# A nanobody interface with a YwqK family antitoxin

The target is a YwqK family antitoxin from a Myxococcia toxin-antitoxin system.

Target sequence: MARWLSLLALAALIGCDKDCPPGTTLFKGRDKLVGRHVEVCARNGSIGRHGLYKEFYDSAGKHLARKGEYKEDQPFGLFVTYDAKGKVDAVECFDATGKRVWKDGKAKDETAGGRACL

Starting nanobody (VHH), numbered sequentially along the chain: DVQLVESGGGSVQAGGSLRLSCAASGKTSSLAAMGWFRQAPGKEREGVAAGSRYNIIVYYADSVKGRFTVSLDNAENTVYLQMNSLKPEDTALYYCAALKRRTGNLDSASSYNYWGQGTQVTVSS

Predicted structure:
């Protein structure tokens, strides 16, 4: 009983897709190069992306198209792509140097079936 | 190998607006960000506003947030500063600056590789 409530509290806290890491700031707006509404964290006072990244199909930010994370302006870890219905469409893995090390274009969930990334 | 030329400075009364422009020429494809610094008499040069050429990331000094807007036109290699609700404290020589490093600090003058000659903004009470 109490343990599952603690996990729900952790899940709510970990639902920090709206949070940027300490020392970073969240930016929202239409990115002209991507052609979509984005939300991106960057280091304070810098153009270096660091932390959360999201793209949306719509300008209101309700229909997620892609999400992932940047470290020092390099993609890092899993990037997940969604179709217009909100289902996972693809997952990509980026290593610590920002190089894509694999892509699952038939992924069914955000972890690509638990496939190791890092 | 990059030249920056500012324009749009002038004198206005408090509460007024001005729009500064800065055109870059030369090897502009190397630039990652452009922005504005200002220097009032007897003061150190301070960062005002700057923006990335690659993404939506921008910087504003606290003293200008909500009043100033920086924007970039990459096709014209031009950065703009829309200055609204001007105050006498905004009186300064405004410099355009550009930097090459994609992880450079927008608020630090030492990060910028190229500088304009400056354009005067004077706000009278």
């Amino acid at each position: 009983m109490a343990r599952w409530l603690s996990l729900l509290a952790l899940a709510a806290l970990i639902g920090c897709d709206k949070d940027c890491p300490p020392g970073t700031t969240l930016f929202k707006g239409r990115d002209k190069l991507v052609g979509r509404h984005v939300e991106v964290c960057a280091r304070n006072g810098s153009i270096g992306r660091h932390g959360l990244y999201k793209e949306f199909y719509d300008s209101a930010g309700k229909h997620l198209a892609r999400k992932g994370e940047y470290k020092e302006d390099q993609p890092f870890g899993l990037f997940v792509t969604y179709d217009a219905k909100g289902k996972v469409d693809a997952v990509e893995c980026f290593d610590a140097t920002g190089k894509r090390v694999w892509k699952d274009g038939k992924a069914k969930d955000e972890t690509a079936g638990g496939r190791a990334c890092l | 190998d990059v030249q920056l030329v500012e324009s749009g400075g002038g004198s206005v009364q408090a509460g007024g607006s001005l729009r500064l422009s800065c055109a870059a020429s030369g090897k502009t494809s190397s630039l990652a960000a452009m922005g504005w610094f200002r220097q009032a008499p007897g003061k150190e040069r301070e960062g005002v506003a700057a923006g990335s050429r690659y993404n939506i990331i921008v910087y504003y000094a606290d003293s200008v947030k909500g009043r100033f807007t920086v924007s970039l036109d990459n096709a014209e290699n031009t950065v703009y500063l829309q200055m609204n609700s001007l105050k006498p404290e905004d009186t300064a020589l405004y410099y355009c600056a550009a930097l090459k490093r994609r992880t450079g600090n927008l608020d630090s003058a030492s990060s910028y590789n190229y500088w304009g000659q400056g354009t005067q903004v004077t706000v009278s009470s």

All structures and effects on binding here are computed from a model's assessment of the interface, not measured.

## CDR2 and CDR3

Step 1. Taking the starting design as the template, is the binder predicted to attach better after N55L/G104L?

Result: No, less well. In the template, Asn55 of CDR2 grazes the target's Asp31, Ile47 and Arg49, while the backbone of Gly104 in CDR3 hydrogen-bonds to the target's Ser46. Leucine may be too greasy or bulky for these partly polar surroundings, but the variant cannot be placed reliably, and either edit could be responsible.

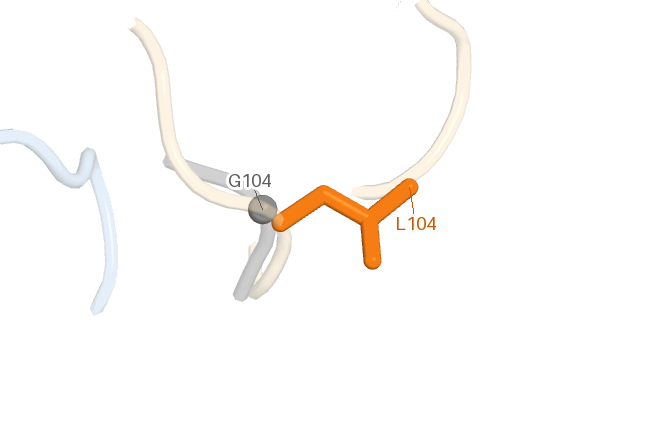
G104L, with no target residue near enough to draw; close-ups show the old side chain in gray, the new one in orange and target residues in blue. Here and below, any dashes link polar atoms that lie close in one sampled model; only those that persist from model to model count as bonds in the text.

Step 2. Where does I56L/I57M rank against the template in predicted binding?

Result: Far below it. The binder's Ile56 lies across the target's strands at Phe27, Lys28, Gly29, Asp31, Val38 and Val40, and its Ile57 meets the target's Phe27, Ala42 and Ile47. Both replacements are hydrophobic, yet no convincing complex emerges, suggesting that shape matters at one or both positions.

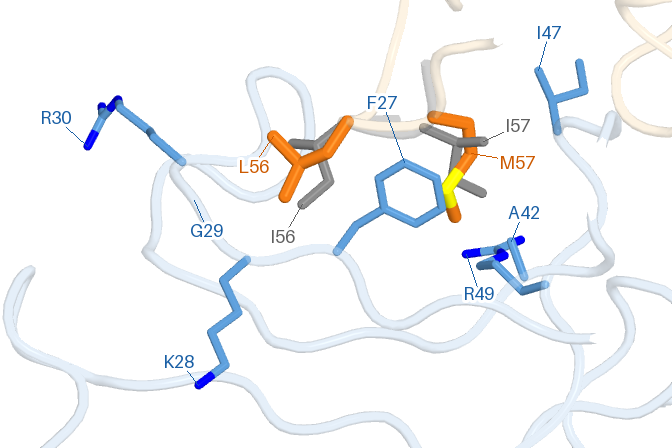
I56L/I57M among target residues including Phe27, Lys28, Ala42 and Ile47.

Step 3. Is the Y54K variant expected to bind the target worse?

Result: Yes, far worse. The binder's Tyr54 only brushes the target's Asp31 and Leu33. A lysine might seem a natural partner for that aspartate, but the binder's placement becomes uncertain. Such light contacts do not explain so large a loss.

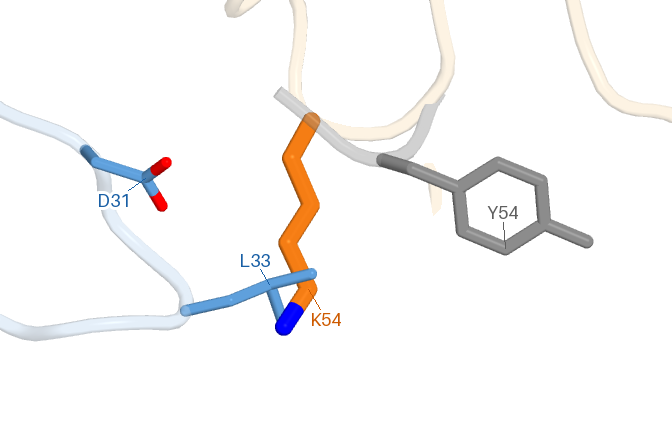
Y54K, laid onto the earlier pose, beside the target's Asp31 and Leu33.

Step 4. Up, down or flat: how does R102K/G104A move predicted binding?

Result: Flat, so the template stays. The binder's Lys102 keeps arginine's positive charge and its faint contact with the target's Ile47 and Asp73. Its Ala104 retains the hydrogen bond to the target's Ser46 and adds a backbone bond with Ile47, without any net benefit for the pair.

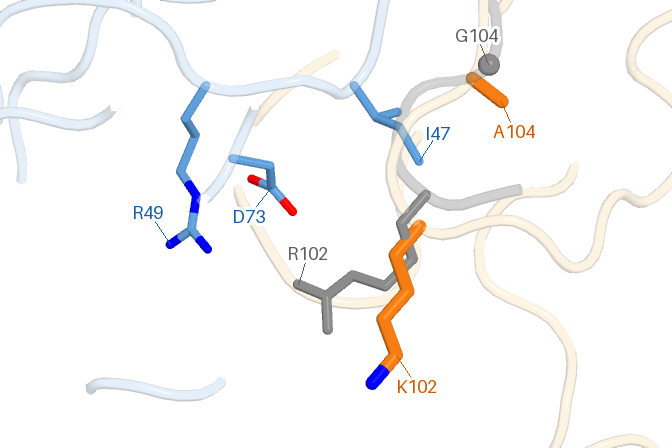
R102K/G104A with the target's Ile47, Arg49 and Asp73.

Step 5. Will the target be held less tightly in the model after I56W/V58M?

Result: Yes, much less tightly. The binder's Ile56 and Val58 both rest against the target's Phe27, and the variant finds no dependable fit. Tryptophan may be too large for the space over the strands, although methionine could share the blame.

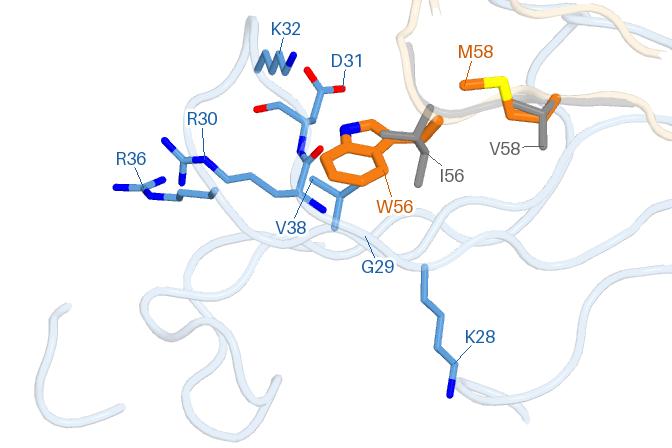
I56W/V58M, laid onto the earlier pose, with the target's Lys28 to Lys32, Arg36 and Val38.

Step 6. Does the modelled binder attach better after R53K/I57Y?

Result: No, far less well. The binder's Arg53 skims the target's Leu33, whereas its Ile57 nestles among the target's Phe27, Ala42 and Ile47. A broad ring with a polar tip plausibly fits that nonpolar patch badly, but the new contacts are uncertain and the edits are not separated.

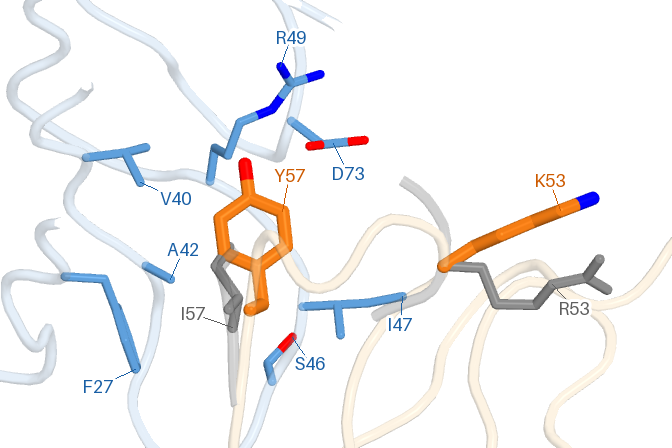
R53K/I57Y, laid onto the earlier pose, with target residues including Phe27, Val40, Ala42 and Ile47.

Step 7. How does I56V/V58P rank against the template in computed binding?

Result: Below it. Valine shortens the binder's side chain over the target's strands, while proline, replacing a residue that leans on the target's Phe27, removes a backbone NH and restricts the chain. Either could unsettle CDR2, and there is no trustworthy structure to tell which.

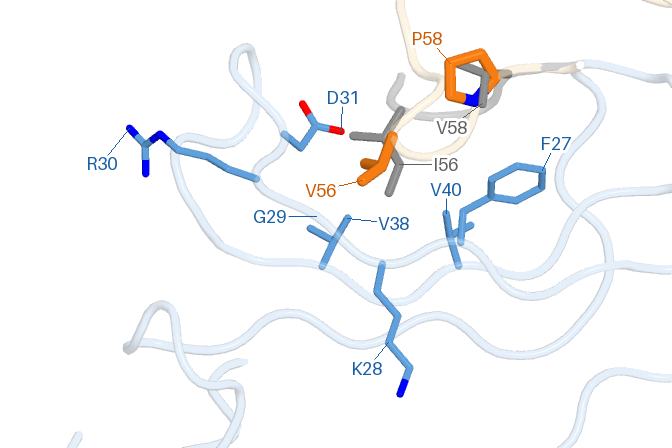
I56V/V58P, laid onto the earlier pose, with the target's Phe27 to Asp31, Val38 and Val40.

Step 8. Is the Y54Q variant predicted to bind worse?

Result: Yes, worse. Glutamine puts a flexible, neutral amide in place of the ring near the target's Asp31 and Leu33, and the docking becomes uncertain. The loss is smaller than with lysine, but it suggests that positive charge is not the only difficulty here.

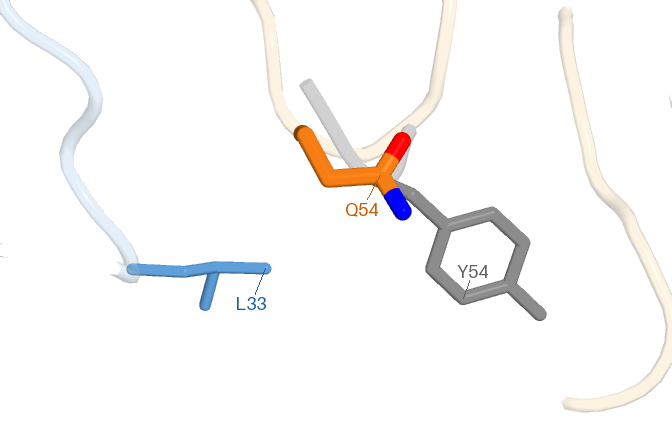
Y54Q, laid onto the earlier pose, next to the target's Leu33.

## Around the target's Ile47

Step 9. Does computed binding go up, go down or stay flat with A33S?

Result: Down, by a lot. Ala33 in the binder's CDR1 presses its methyl group against the target's Ile47, and with serine the model settles on no clear arrangement. A likely reason is that a hydroxyl beside a hydrocarbon gives up water without gaining a hydrogen-bond partner.

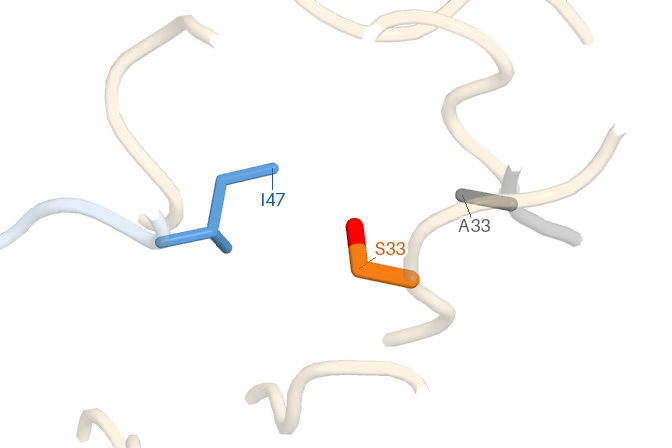
A33S beside the target's Ile47.

Step 10. Is the target expected to be bound less tightly after S52E/T103I?

Result: Yes, far less tightly. The binder's small Ser52 sits against the target's Ile47, and its Thr103 lightly touches the target's Ser46 to Gly48, Glu72 and Asp73. The variant's contacts are unresolved, but a charge beside Ile47 or a greasy group near the acids could each be costly.

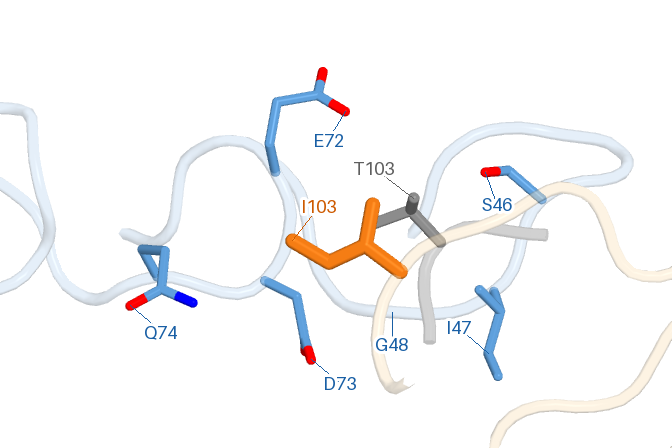
T103I with the target's Ser46 to Gly48 and Glu72 to Gln74.

Step 11. After I57L/R101V, is the binder predicted to attach better than before?

Result: No, much less well. Leucine moves the branch point of the binder side chain lodged among the target's Phe27, Ala42 and Ile47. Valine replaces a CDR3 arginine that hardly reaches Ile47. Without a reliable complex, poorer packing cannot be told apart from a change in loop shape.

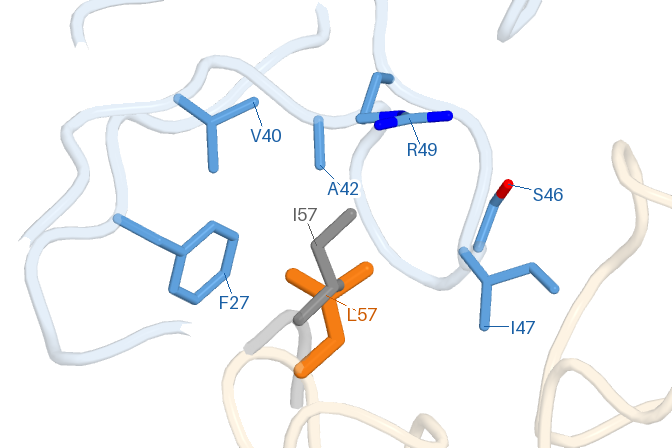
I57L with target residues including Phe27, Val40, Ala42 and Ile47.

## The target's loops at Gly45 and Leu33

Step 12. Where does D107T stand against the template in modelled binding?

Result: Above it, and this variant becomes the template. Position 107 in CDR3 only grazes the target's Gly45, both before and after, so the contacts do not explain the gain. Removing a negative charge from the edge of the interface is one possible reason.

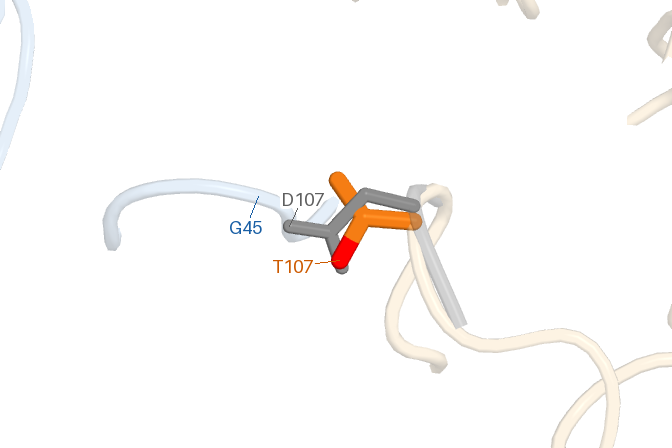
D107T near the target's Gly45, with the old binder laid onto the new pose.

Step 13. Should the A32W/Y54E variant be expected to bind worse?

Result: Yes, worse. The binder's Trp32, like the alanine, scarcely meets the target's Ile47. Its Glu54 gains a backbone hydrogen bond with the target's Lys32 and packs against Leu33 and Asp31, bringing like charges together. Neighbouring CDR2 residues also gain contacts, but the binder's Ile56 trades the target's Phe27, Lys28 and Val38 for Arg30. Repulsion and lost strand packing may outweigh the gains.

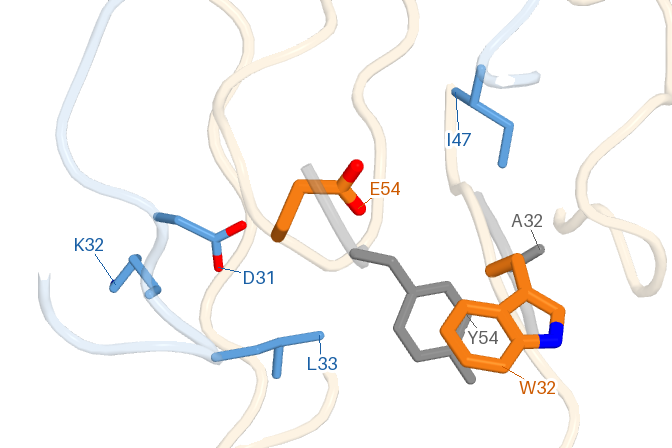
A32W/Y54E with the target's Asp31, Lys32, Leu33 and Ile47, the old binder laid onto the new pose.

Step 14. Up, down or flat: what does N105K/L106I do to predicted binding?

Result: Up, and both edits join the template. In CDR3, Lys105 lies against the target's Gly45, which asparagine only brushes, and Ile106 keeps leucine's backbone bond with Gly45 and its packing against Ile47. The binder also shifts: its Tyr59 reaches the target's Phe27 and hydrogen-bonds to the Gly45 backbone, its Asn55 bonds to the target's Ile47 backbone, and its Ala33 leaves Ile47. The benefit may come from this reseating as much as from either side chain.

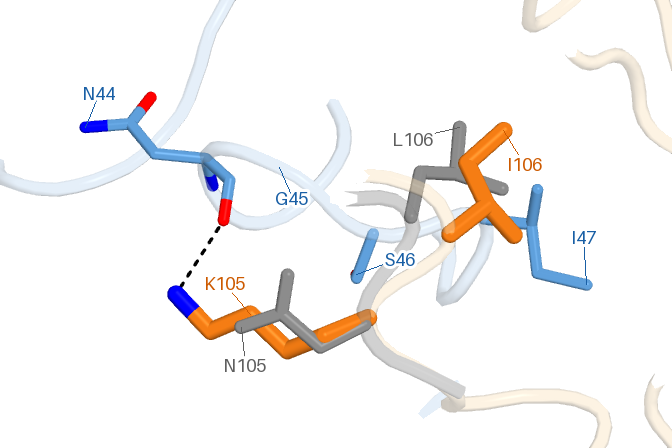
N105K/L106I along the target's Asn44 to Ile47.

Step 15. Will the modelled grip on the target be looser after R102F?

Result: Yes, looser. The binder's Arg102 hovers by the target's Ile47, Gly48 and Asp73. Phenylalanine packs against Ile47, but the binder's Thr103 loses its packing with the target's Gly48 and Glu72, and its Gly104 loses a backbone bond with Ile47. A positive side chain probably suits this acidic edge better than a ring does.

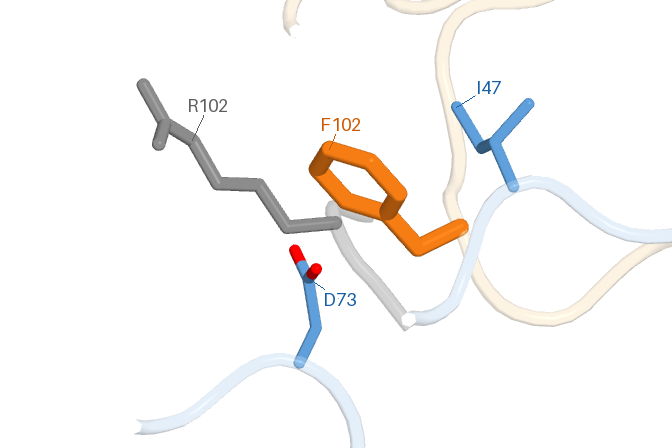
R102F with the target's Ile47 and Asp73.

## CDR2 over the target's strands

Step 16. Is the binder expected to attach better after Y54S/I56V?

Result: Yes, better, and the template takes both edits. The binder's Ser54 forms a backbone hydrogen bond with the target's Lys32, where tyrosine merely skims Leu33. Its Val56 keeps isoleucine's strand contacts except the target's Val40, which the binder's Ile57 picks up. The binder's Asn55 now packs against Lys32, its Arg102 takes over bonding to the target's Ile47 backbone, and its Thr103 loses packing with Gly48 and Glu72. Smaller side chains may let CDR2 settle closer, though neither edit can be credited alone.

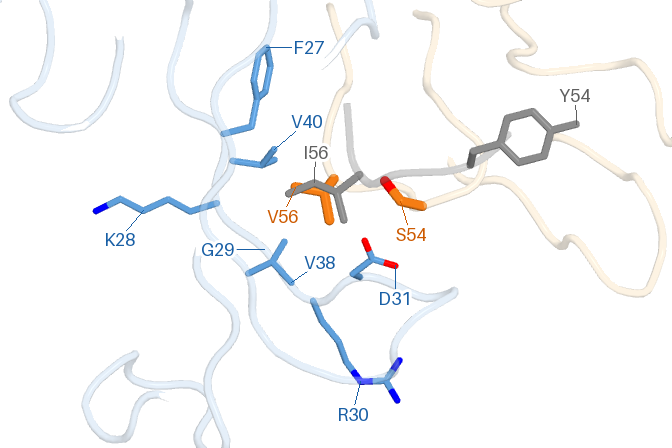
Y54S/I56V with the target's Phe27 to Asp31, Val38 and Val40.

Step 17. How does N55L/I57V compare with the template in predicted binding?

Result: It ranks below. The binder's Leu55 rests on the target's Lys32 just as asparagine does, but its shorter Val57 no longer reaches the target's Val40. Although its Ser54 gains the target's Leu33, its Val56 loses Gly29 and its Ile106 loses Ser46. Thinner packing is a plausible cause.

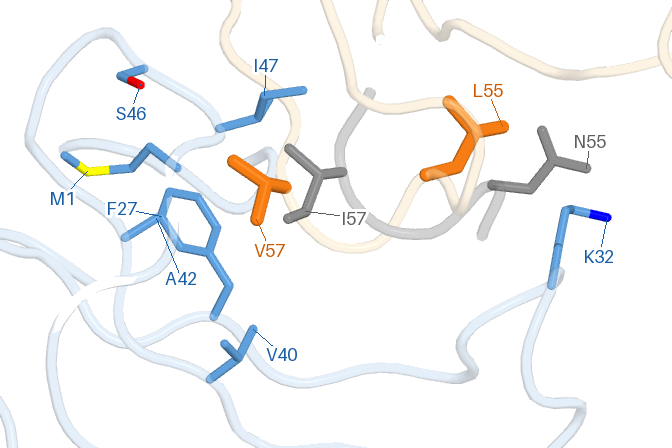
N55L/I57V with target residues including Phe27, Lys32, Val40 and Ile47.

Step 18. Does the model have the S52A/R53K variant binding worse?

Result: No, about equally, and the template is unchanged. The binder's Ala52 meets the target's Ile47 as serine does, suggesting that the hydroxyl is dispensable. Its Lys53 keeps arginine's charge and remains on the fringe, near the target's Leu33.

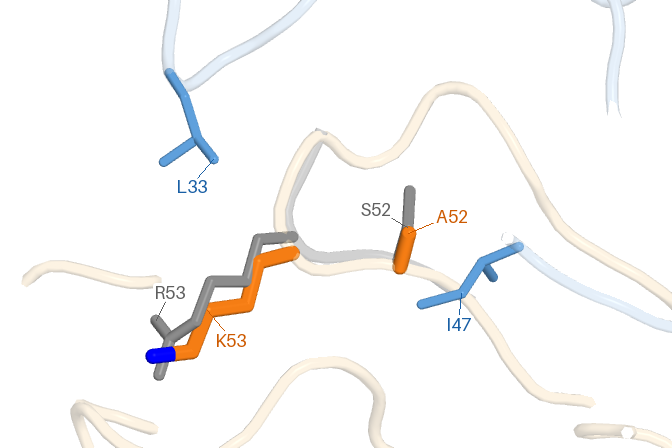
S52A/R53K with the target's Leu33 and Ile47, the old binder laid onto the new pose.

## The interface as a whole

The best design carries Y54S/I56V/N105K/L106I/D107T. It has a confidently modelled interface and is predicted to bind far better than the start.

Final sequence: DVQLVESGGGSVQAGGSLRLSCAASGKTSSLAAMGWFRQAPGKEREGVAAGSRSNVIVYYADSVKGRFTVSLDNAENTVYLQMNSLKPEDTALYYCAALKRRTGKITSASSYNYWGQGTQVTVSS

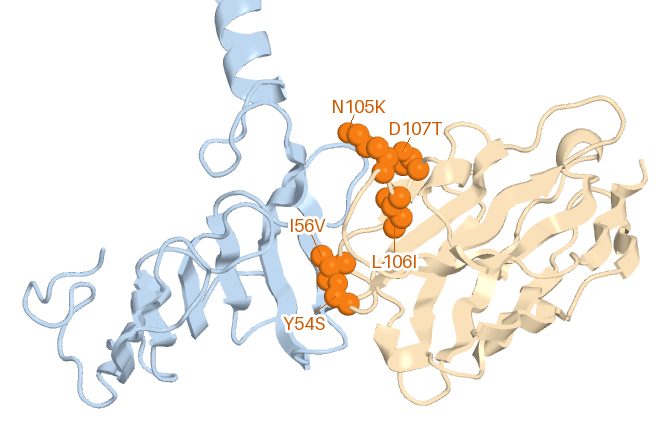
The final complex, with the target in pale blue, the binder in pale orange and side chains that differ from the start as orange spheres.

The predictions favor compact, beta-branched side chains over the target's hydrophobic patch of Phe27, Val38, Val40, Ala42 and Ile47. The binder's Val56 and Ile57 supply them, while its Tyr59 sets a ring against Phe27 and hydrogen-bonds to the target's backbone at Arg43, Gly45 and Ser46. A small residue at binder position 52 fits beside Ile47, and the neutral, polar Ser54 and Asn55 meet the target's Lys32.

In CDR3, they favor close contact with the backbone of the target's Asn44 to Ile47 loop. The binder's Lys105 bonds to Asn44, its hydrophobic Ile106 pairs backbones with Gly45 while covering Ser46 and Ile47, and neutral threonine does better than aspartate at 107. Its Arg102 forms a salt bridge with the target's Asp73, despite the target's Arg49 nearby.

The predictions argue against serine at binder position 33 in the starting pose, lysine or glutamine at 54, and phenylalanine at 102. With less certainty, because these edits come in pairs, they also disfavor glutamate at 52 or 54, leucine at 55, leucine or tryptophan at 56, and every replacement tried for Ile57.